# Side chains and a shared strand: a minibinder against a durian GDSL esterase/lipase

An exposed β-strand poses a double chemical problem: its backbone needs hydrogen-bond partners, while the nonpolar side chains around it need a surface of matching shape. The site considered here, on GDSL esterase/lipase 7-like from *Durio zibethinus*, offers such a strand among helices and loops. Every structure and effect described is a prediction, and none comes from measurement.

Target, possibly a single domain of the protein: MMQAIYQLGARKFLVNNVSPLGCQPFNLNTKMHNTSCVEDVNQRIAFYNGLLPNLLTKLETSLKGSTFVLCDLYKVFEDVYTQPAAYGFTNVNGSCCIDEARNGTRGCARNVAPCADRTSHVFFDPFHPTESFHFIWMRRFLKDHSVCSPFTLFELMQL

Starting 92-residue minibinder: MDYSIVALGMIIGIDEKGNIYIAGTLQNVDDPDDIFMFVFKRKPDGPAELVLIVAPSGKLSKKAERVIKEIEREAKKAKTIEELLRVFMEYY

Structure prediction before any mutation:
């Protein structure tokens, strides 16, 4: 994928790591866990995320003239889970839309009514964040050096 | 609808003209093997256009082609990044 986008002319790349999928409603509903999230899934995710900095360094070397930024989406989710009310959330582990015909294991069909207040939920369905969460995510990628390195998205765009 | 976006924005590319390349993945909700990746290119003040499709089988099904063309038609109407994101979010 990145090689193909590079061939199209892109030279500045923002790559985000993998979110804590063990906290995703799909995994909470389908996997056994004795903690608030499915920790063995999150441990595998953390291992994969640990490999990304070196992988991106290799890509930056092989793709001449490229600049890579790594953004920590895992941290964005963790910060929200730690203080959900500070971000306006009352529900971090449930789906705003639950499709009973699909046993909550897929996205919602068009005719399924979502919850009344999407802005209070982290997740819209068993897999996907709400629009409210996306705005938090994007704002931090744009401006927050604790999330993105060596540059924020705003700084990357200005290079 | 038969397809859902299962990944969006894990990779964002930017070229020397300031065009933004947004990668995503679409999957048929009833056939997990009917899955493909796409890239939209958005000019700084312009509409987004589809510039890349990668399918594991080498080509799209007719249903997949119809869906991505519909998304492209809607993406061409988006004047802001926020409008473009809302186009994609209709396929959650």
């Amino acid at each position: 994928m990145m090689q193909a986008i590079y061939q199209l002319g892109a030279r500045k790349f923002l790559v985000n790591n993998v979110s804590p999928l063990g906290c995703q409603p799909f995994n909470l509903n389908t996997k056994m866990h004795n903690t608030s999230c499915v920790e063995d899934v999150n441990q595998r995710i953390a291992f994969y995320n640990g490999l990304l900095p070196n992988l991106l360094t290799k890509l930056e070397t092989s793709l001449k003239g490229s600049t890579f930024v790594l953004c920590d989406l895992y941290k964005v989710f963790e910060d929200v889970y730690t203080q959900p009310a500070a971000y306006g959330f009352t529900n971090v582990n449930g789906s705003c839309c639950i499709d009973e015909a699909r046993n909550g294991t897929r996205g919602c069909a068009r005719n399924v009514a979502p919850c009344a207040d999407r802005t209070s939920h982290v997740f819209f369905d068993p897999f996907h964040p709400t629009e409210s969460f996306h705005f938090i995510w994007m704002r931090r990628f744009l401006k927050d050096h604790s999330v993105c390195s060596p540059f924020t998205l705003f700084e990357l765009m200005q290079l | 609808m038969d397809y859902s976006i299962v990944a969006l924005g894990m990779i964002i590319g930017i070229d020397e003209k300031g065009n933004i390349y947004i990668a995503g993945t679409l999957q048929n909700v009833d056939d997990p093997d009917d899955i493909f990746m796409f890239v939209f290119k958005r000019k700084p003040d312009g509409p987004a256009e589809l510039v890349l499709i990668v399918a594991p089988s080498g080509k799209l099904s007719k249903k997949a082609e119809r869906v991505i063309k519909e998304i492209e038609r809607e993406a061409k109407k988006a004047k802001t990044i926020e409008e473009l994101l809302r186009v994609f979010m209709e396929y959650y």

Initially, the binder's first strand pairs with the backbone of target R11, K12, L14 and N16. Its sheet covers target M1, I5 and L8, and its second helix meets target E131 and F135. Each candidate is built on, and compared with, the working design, meaning the best so far. Residues belong to the binder unless marked as the target's.

## M1W + V29W

Both positions lie in loops: M1 grazes target R110, and the V29 backbone hydrogen-bonds to target R106. The pair is predicted to be neutral and is not kept. W1 remains peripheral, while W29 keeps the bond and lies against target R102, R106 and G107. Lost hydrogen bonds elsewhere, including M10 to target N16, may offset this packing.

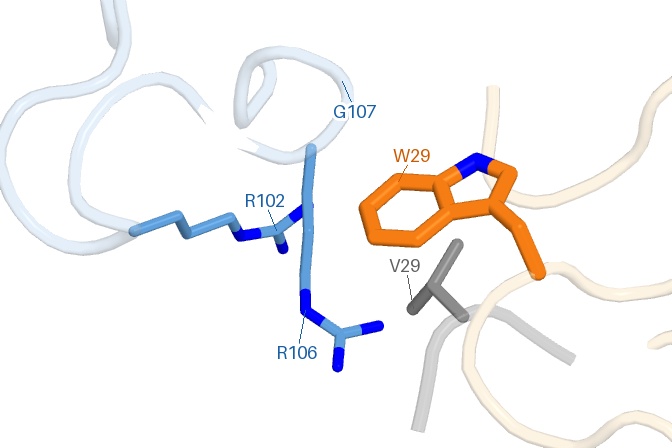
V29W beside target R102, R106 and G107, with the old side chain gray, the new one orange and target residues blue. Dashes in these pictures mark polar contacts in a single prediction; the discussion ignores those that don't recur across predictions.

## I12T + Y21F

I12, in the first strand, pairs with and packs against target L14. Y21, in the second, touches target I5, L8 and A10 and hydrogen-bonds to the target L8 backbone. Computed binding hardly moves, so the working design stands. T12 preserves the pairing and meets target M2. F21 keeps the ring contacts without the hydrogen bond, suggesting that the hydroxyl is dispensable here.

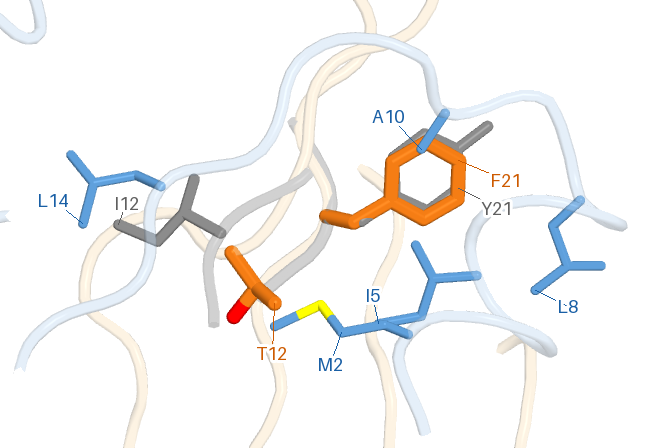
Y21F and I12T with target M2, I5, L8, A10 and L14.

## A55L + E90S

Neither A55, in a loop, nor E90, in the second helix, contacts the target consistently. Predicted affinity is higher, and both mutations are kept. L55 makes no lasting contact and S90 only brushes target H128 and H134, but the binder shifts: I14 reaches target L156, A23 target I5, and V29 target F127. This repositioning may account for the gain, though local contacts do not explain its cause.

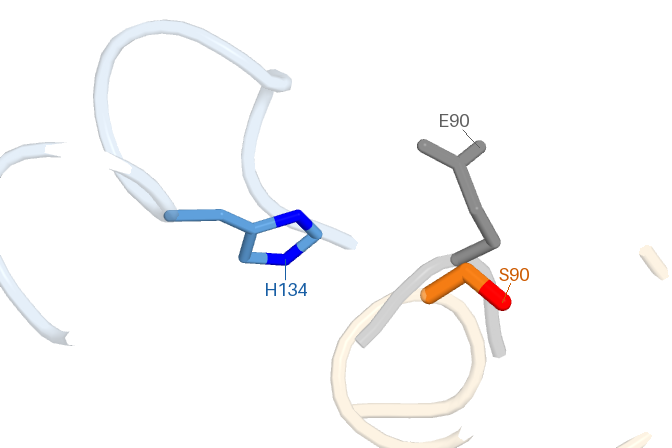
E90S near target H134, with the old binder overlaid on the new pose.

## G13F + Y21W

G13, in the pairing strand, lightly touches target A10, K12 and F13, while Y21 rests on target L8 and A10. Computed binding goes down sharply, and the candidate is dropped. The new phenylalanine presses against target I5, A10 and F13, W21 loses its hold, and A23 and M37 leave target M1. The combined bulk plausibly wedges the surfaces apart.

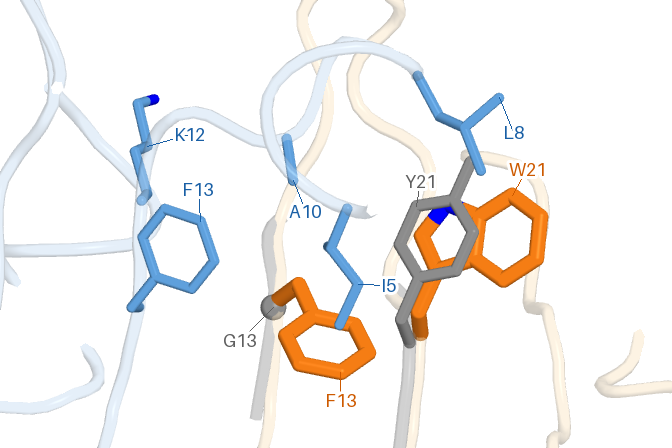
G13F and Y21W with target I5, L8, A10, K12 and F13.

## M1K + V29E

In the working design, loop residues M1 and V29 lie against target H128 and F127, respectively. The mutations are predicted to be deleterious and are discarded. K1 disengages, and E29 exchanges the packing for a backbone hydrogen bond to target R106. Charged side chains may be poorer partners for these rings.

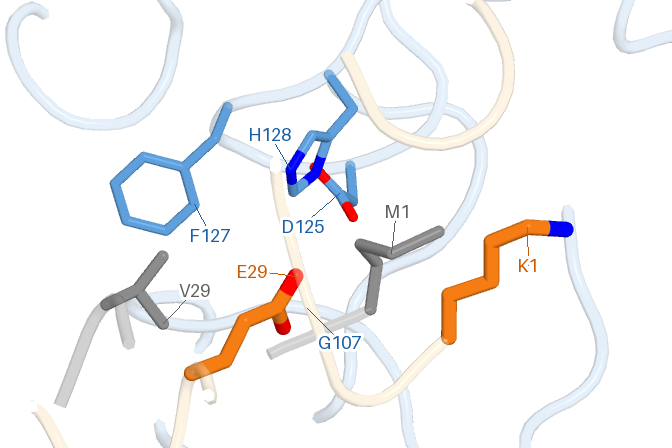
V29E and M1K with target G107, D125, F127 and H128.

## I14L + Y92K

I14 pairs with the backbone of target R11 and K12 and packs against target K12, L156 and M157. The terminal Y92 rests on target W137. Predicted affinity is much lower, so neither mutation stays. L14 reproduces the old contacts, whereas K92 moves to target F124 and H128. Leaving the tryptophan is a likely cost, although leucine's different branching could also matter.

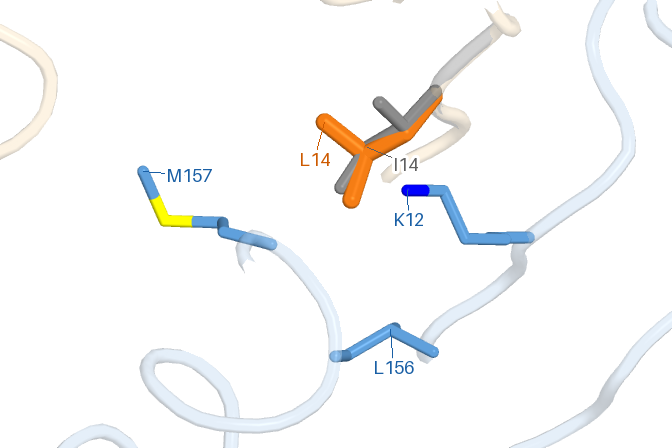
I14L with target K12, L156 and M157.

## Y3S + I81V

Y3, in the opening loop, skims target H128, and I81, in the second helix, packs against target M157. Computed binding goes up, making this the working design. S3 settles against target G107, while V81 retains only a light touch on target M157. A smaller residue may let the loop sit more comfortably, but neither mutation is tested alone.

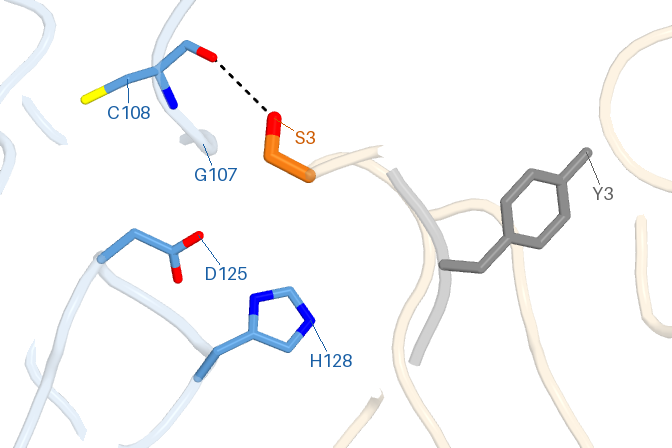
Y3S with target G107, C108, D125 and H128, the old binder overlaid on the new pose.

## I12Q + E82K

I12 now contacts target L14 and L153, and E82, in the second helix, meets target M138 and L142. This pair is predicted to be strongly deleterious and is set aside. Q12 keeps the strand pairing but loses target L153, K82 loses target L142, and I14 leaves target L156. Thinner coverage of these leucines probably contributes.

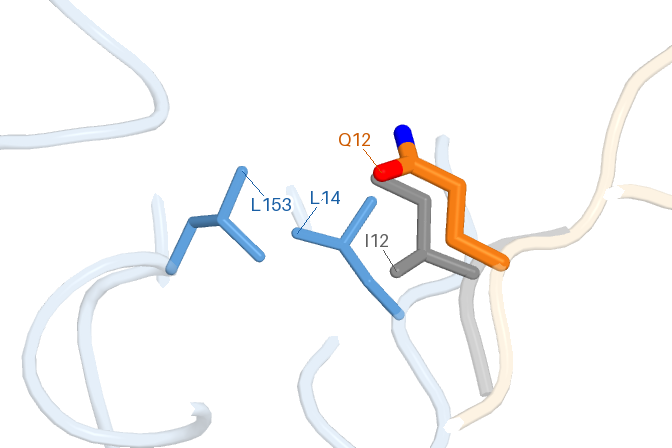
I12Q with target L14 and L153.

## V6L + Y92L

V6, in the first strand, touches target F127 and H128, while Y92 spans target L73 and W137. Predicted affinity is lower, leaving the working design unchanged. L6 holds only target F127, L92 holds only target W137, and the I5 backbone loses its hydrogen bond to target H128. Nonpolar character alone seems insufficient when the shape changes.

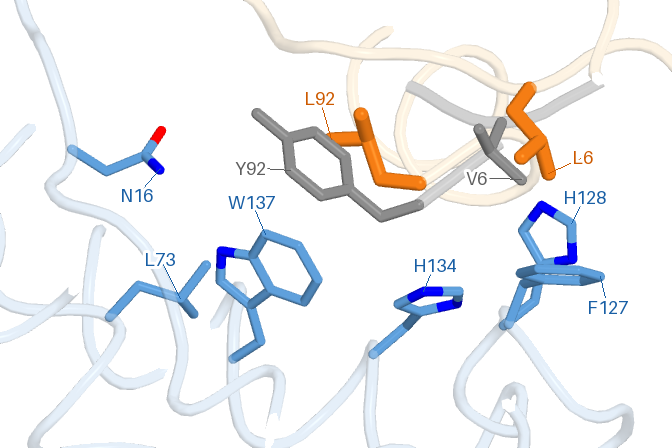
Y92L and V6L with target N16, L73, F127, H128, H134 and W137.

## G13A + G24L

G13 makes glancing contact with target A10, K12 and F13, as G24, in the second strand, does with target M1. The mutations are predicted to be beneficial, and both are carried forward. A13 packs against target F13, while L24 has no stable target contact. I11 gains target M1, and the Y92 backbone bonds to target H134. A methyl group may fill a gap too small for phenylalanine, and replacing either glycine could also steady the sheet.

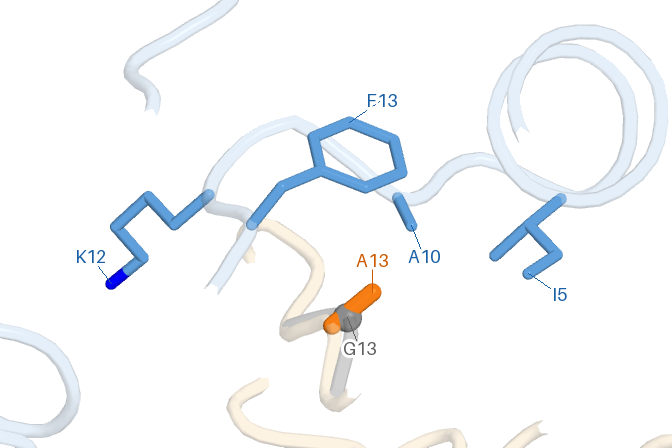
G13A with target I5, A10, K12 and F13.

## I12P + I14L

Both isoleucines pair with the target strand, together covering target K12, L14, L153, L156 and M157. Computed binding goes down, and the isoleucines stay. L14 again keeps its contacts. P12 retains a backbone bond to target L14 but loses target L153, and nearby M10 and I11 lose packing too. Proline, constrained and lacking an amide hydrogen, may distort the strand.

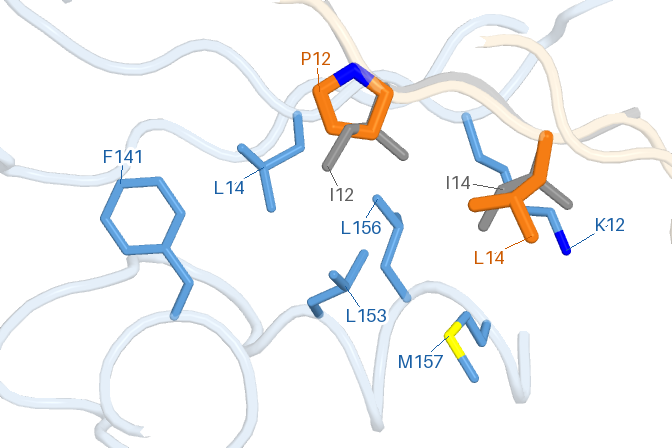
I14L and I12P with target K12, L14, F141, L153, L156 and M157.

## V29E + Y92F

V29 sits against target R106 and F127. Y92 covers target L73 and W137, its backbone bonded to target H134. The candidate has far lower predicted affinity and is dropped. E29 loses target R106, and F92 loses target L73 while keeping its other contacts. The tyrosine hydroxyl may matter, but V29E also appeared in an earlier unfavorable pair, so the cause is unresolved.

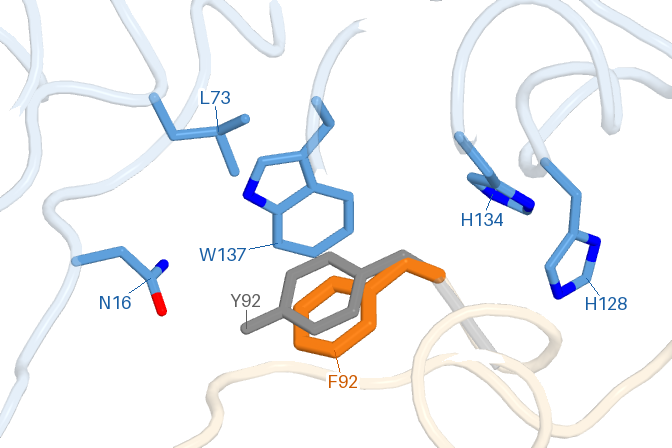
Y92F with target N16, L73, H128, H134 and W137.

## S3K + V39I

S3 now only brushes target D125, F127 and H128, and V39, in the third strand, touches target I5. Predicted affinity is about the same, and the pair is not adopted. K3 hydrogen-bonds to the target C108 backbone, and I39 reaches target M1, I5 and L8. These positions appear tolerant, and added contacts need not bring a gain.

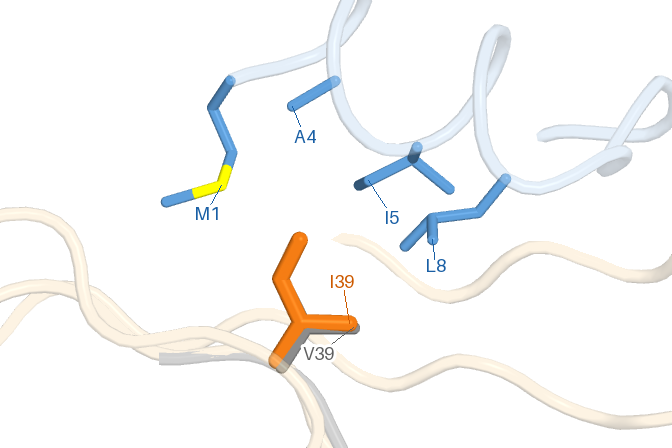
V39I with target M1, A4, I5 and L8.

## M37Y + Y92V

M37, in the third strand, lies on target M1, and Y92 on target L73 and W137. With these mutations computed binding goes down, so neither is retained. Y37 still meets target M1, but V92 loses target L73 and the backbone bond to target H134. Valine may be too short here, though contacts lost by I5, V6 and M10 could also contribute.

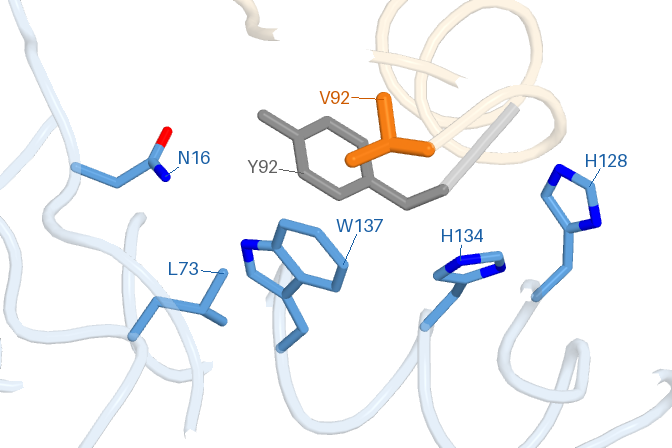
Y92V with target N16, L73, H128, H134 and W137.

## A23L + Y92D

A23, in the second strand, touches target M1, while Y92 bridges target L73 and W137. The change is predicted to be highly deleterious and is rejected. L23 adds target I5, D92 keeps only target W137, and the first strand sheds some packing. A carboxylate on this nonpolar patch is probably costly, and the larger L23 may disturb its neighbors.

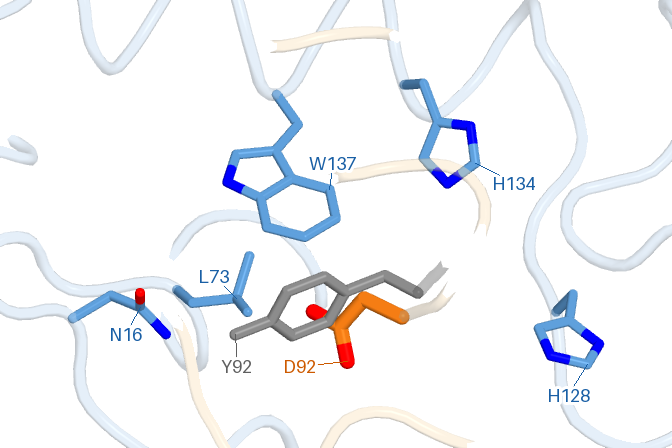
Y92D with target N16, L73, H128, H134 and W137.

## R66K + M89I

R66, in the first helix, has no persistent target contact. M89, in the second, nestles among target H134, W137 and M138, with a backbone bond to that histidine. Computed binding is essentially unchanged, and the working design stands. K66 remains uninvolved and I89 makes the same contacts as methionine, suggesting room for either hydrophobic shape.

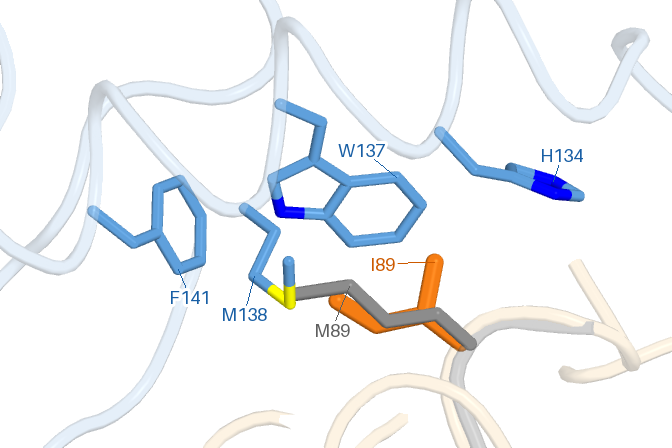
M89I with target H134, W137, M138 and F141.

## R86A + Y91Q

In the second helix, R86 leans on target M138 and Y91 grazes target H128. The effect is predicted to be neutral, and neither mutation is kept. A86 nearly loses target M138, and Q91 stays marginal. Neither original side chain seems essential, although new packing between L85 and target L153 may compensate.

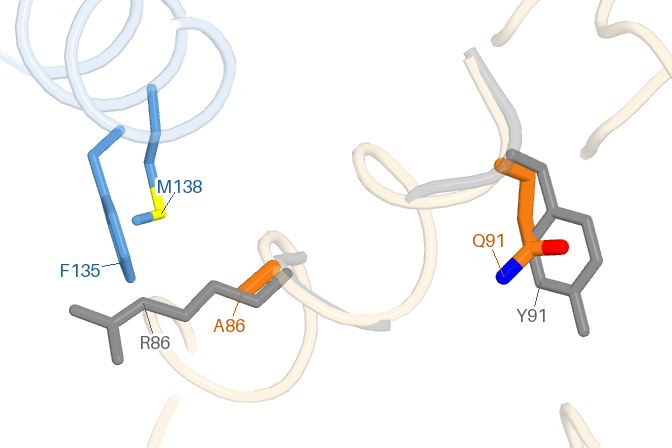
R86A and Y91Q with target F135 and M138.

## A13D + V29I

A13 packs against target F13, and V29 against target R106 and F127. Computed binding goes down steeply, and the candidate is discarded. I29 preserves valine's contacts, while D13 lies among target I5, A10 and F13, and I11 loses target M1 and I5. Burying a charge among nonpolar groups is the likelier cause, though it is not isolated.

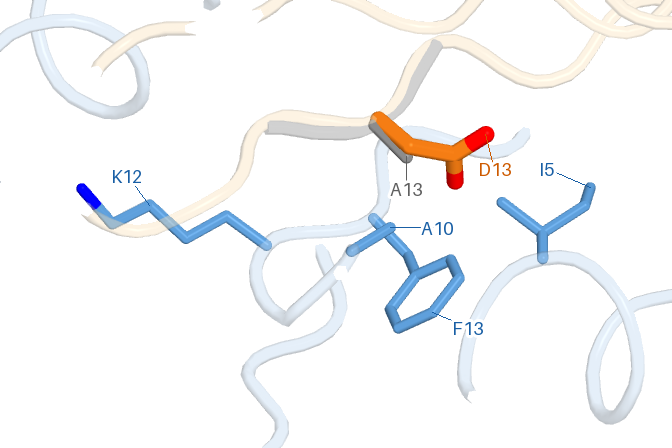
A13D with target I5, A10, K12 and F13.

## The final design

The best design carries Y3S + G13A + G24L + A55L + I81V + E90S. Its predicted affinity is much higher than that of the start, and its interface is modelled with confidence.

Final sequence: MDSSIVALGMIIAIDEKGNIYIALTLQNVDDPDDIFMFVFKRKPDGPAELVLIVLPSGKLSKKAERVIKEIEREAKKAKTVEELLRVFMSYY

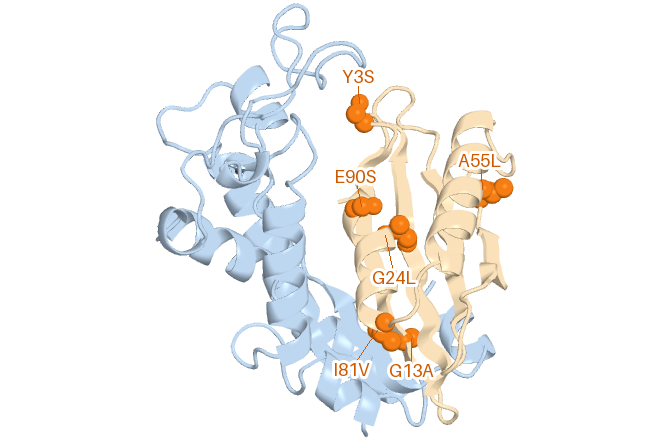
The final complex, with the target pale blue, the binder pale orange and side chains that differ from the start as orange spheres.

## What this target wants from a binder

The predictions favor a strand that pairs with target R11, K12 and L14 and covers the nonpolar surface alongside. Isoleucine suits positions 12 and 14, reaching target L153, L156 and M157, although the similarly β-branched threonine is tolerated at 12. Position 13 favors a small nonpolar residue, alanine, against target F13. Nearby, tyrosine or phenylalanine at 21 and nonpolar residues at 11, 23, 37 and 39 cover the target's N-terminal segment.

Elsewhere, the favored residues are valine at 6, a hydrophobic residue at 29 near target R106 and F127, methionine or isoleucine at 89, and tyrosine at 92 across target L73 and W137. Every candidate that replaces Y92 has lower predicted affinity.

Because the mutations come in pairs, these individual preferences remain inferences. Together they argue against bulk or charge at 13, tryptophan at 21, proline or glutamine at 12, glutamate at 29, and giving up the tyrosine at 92.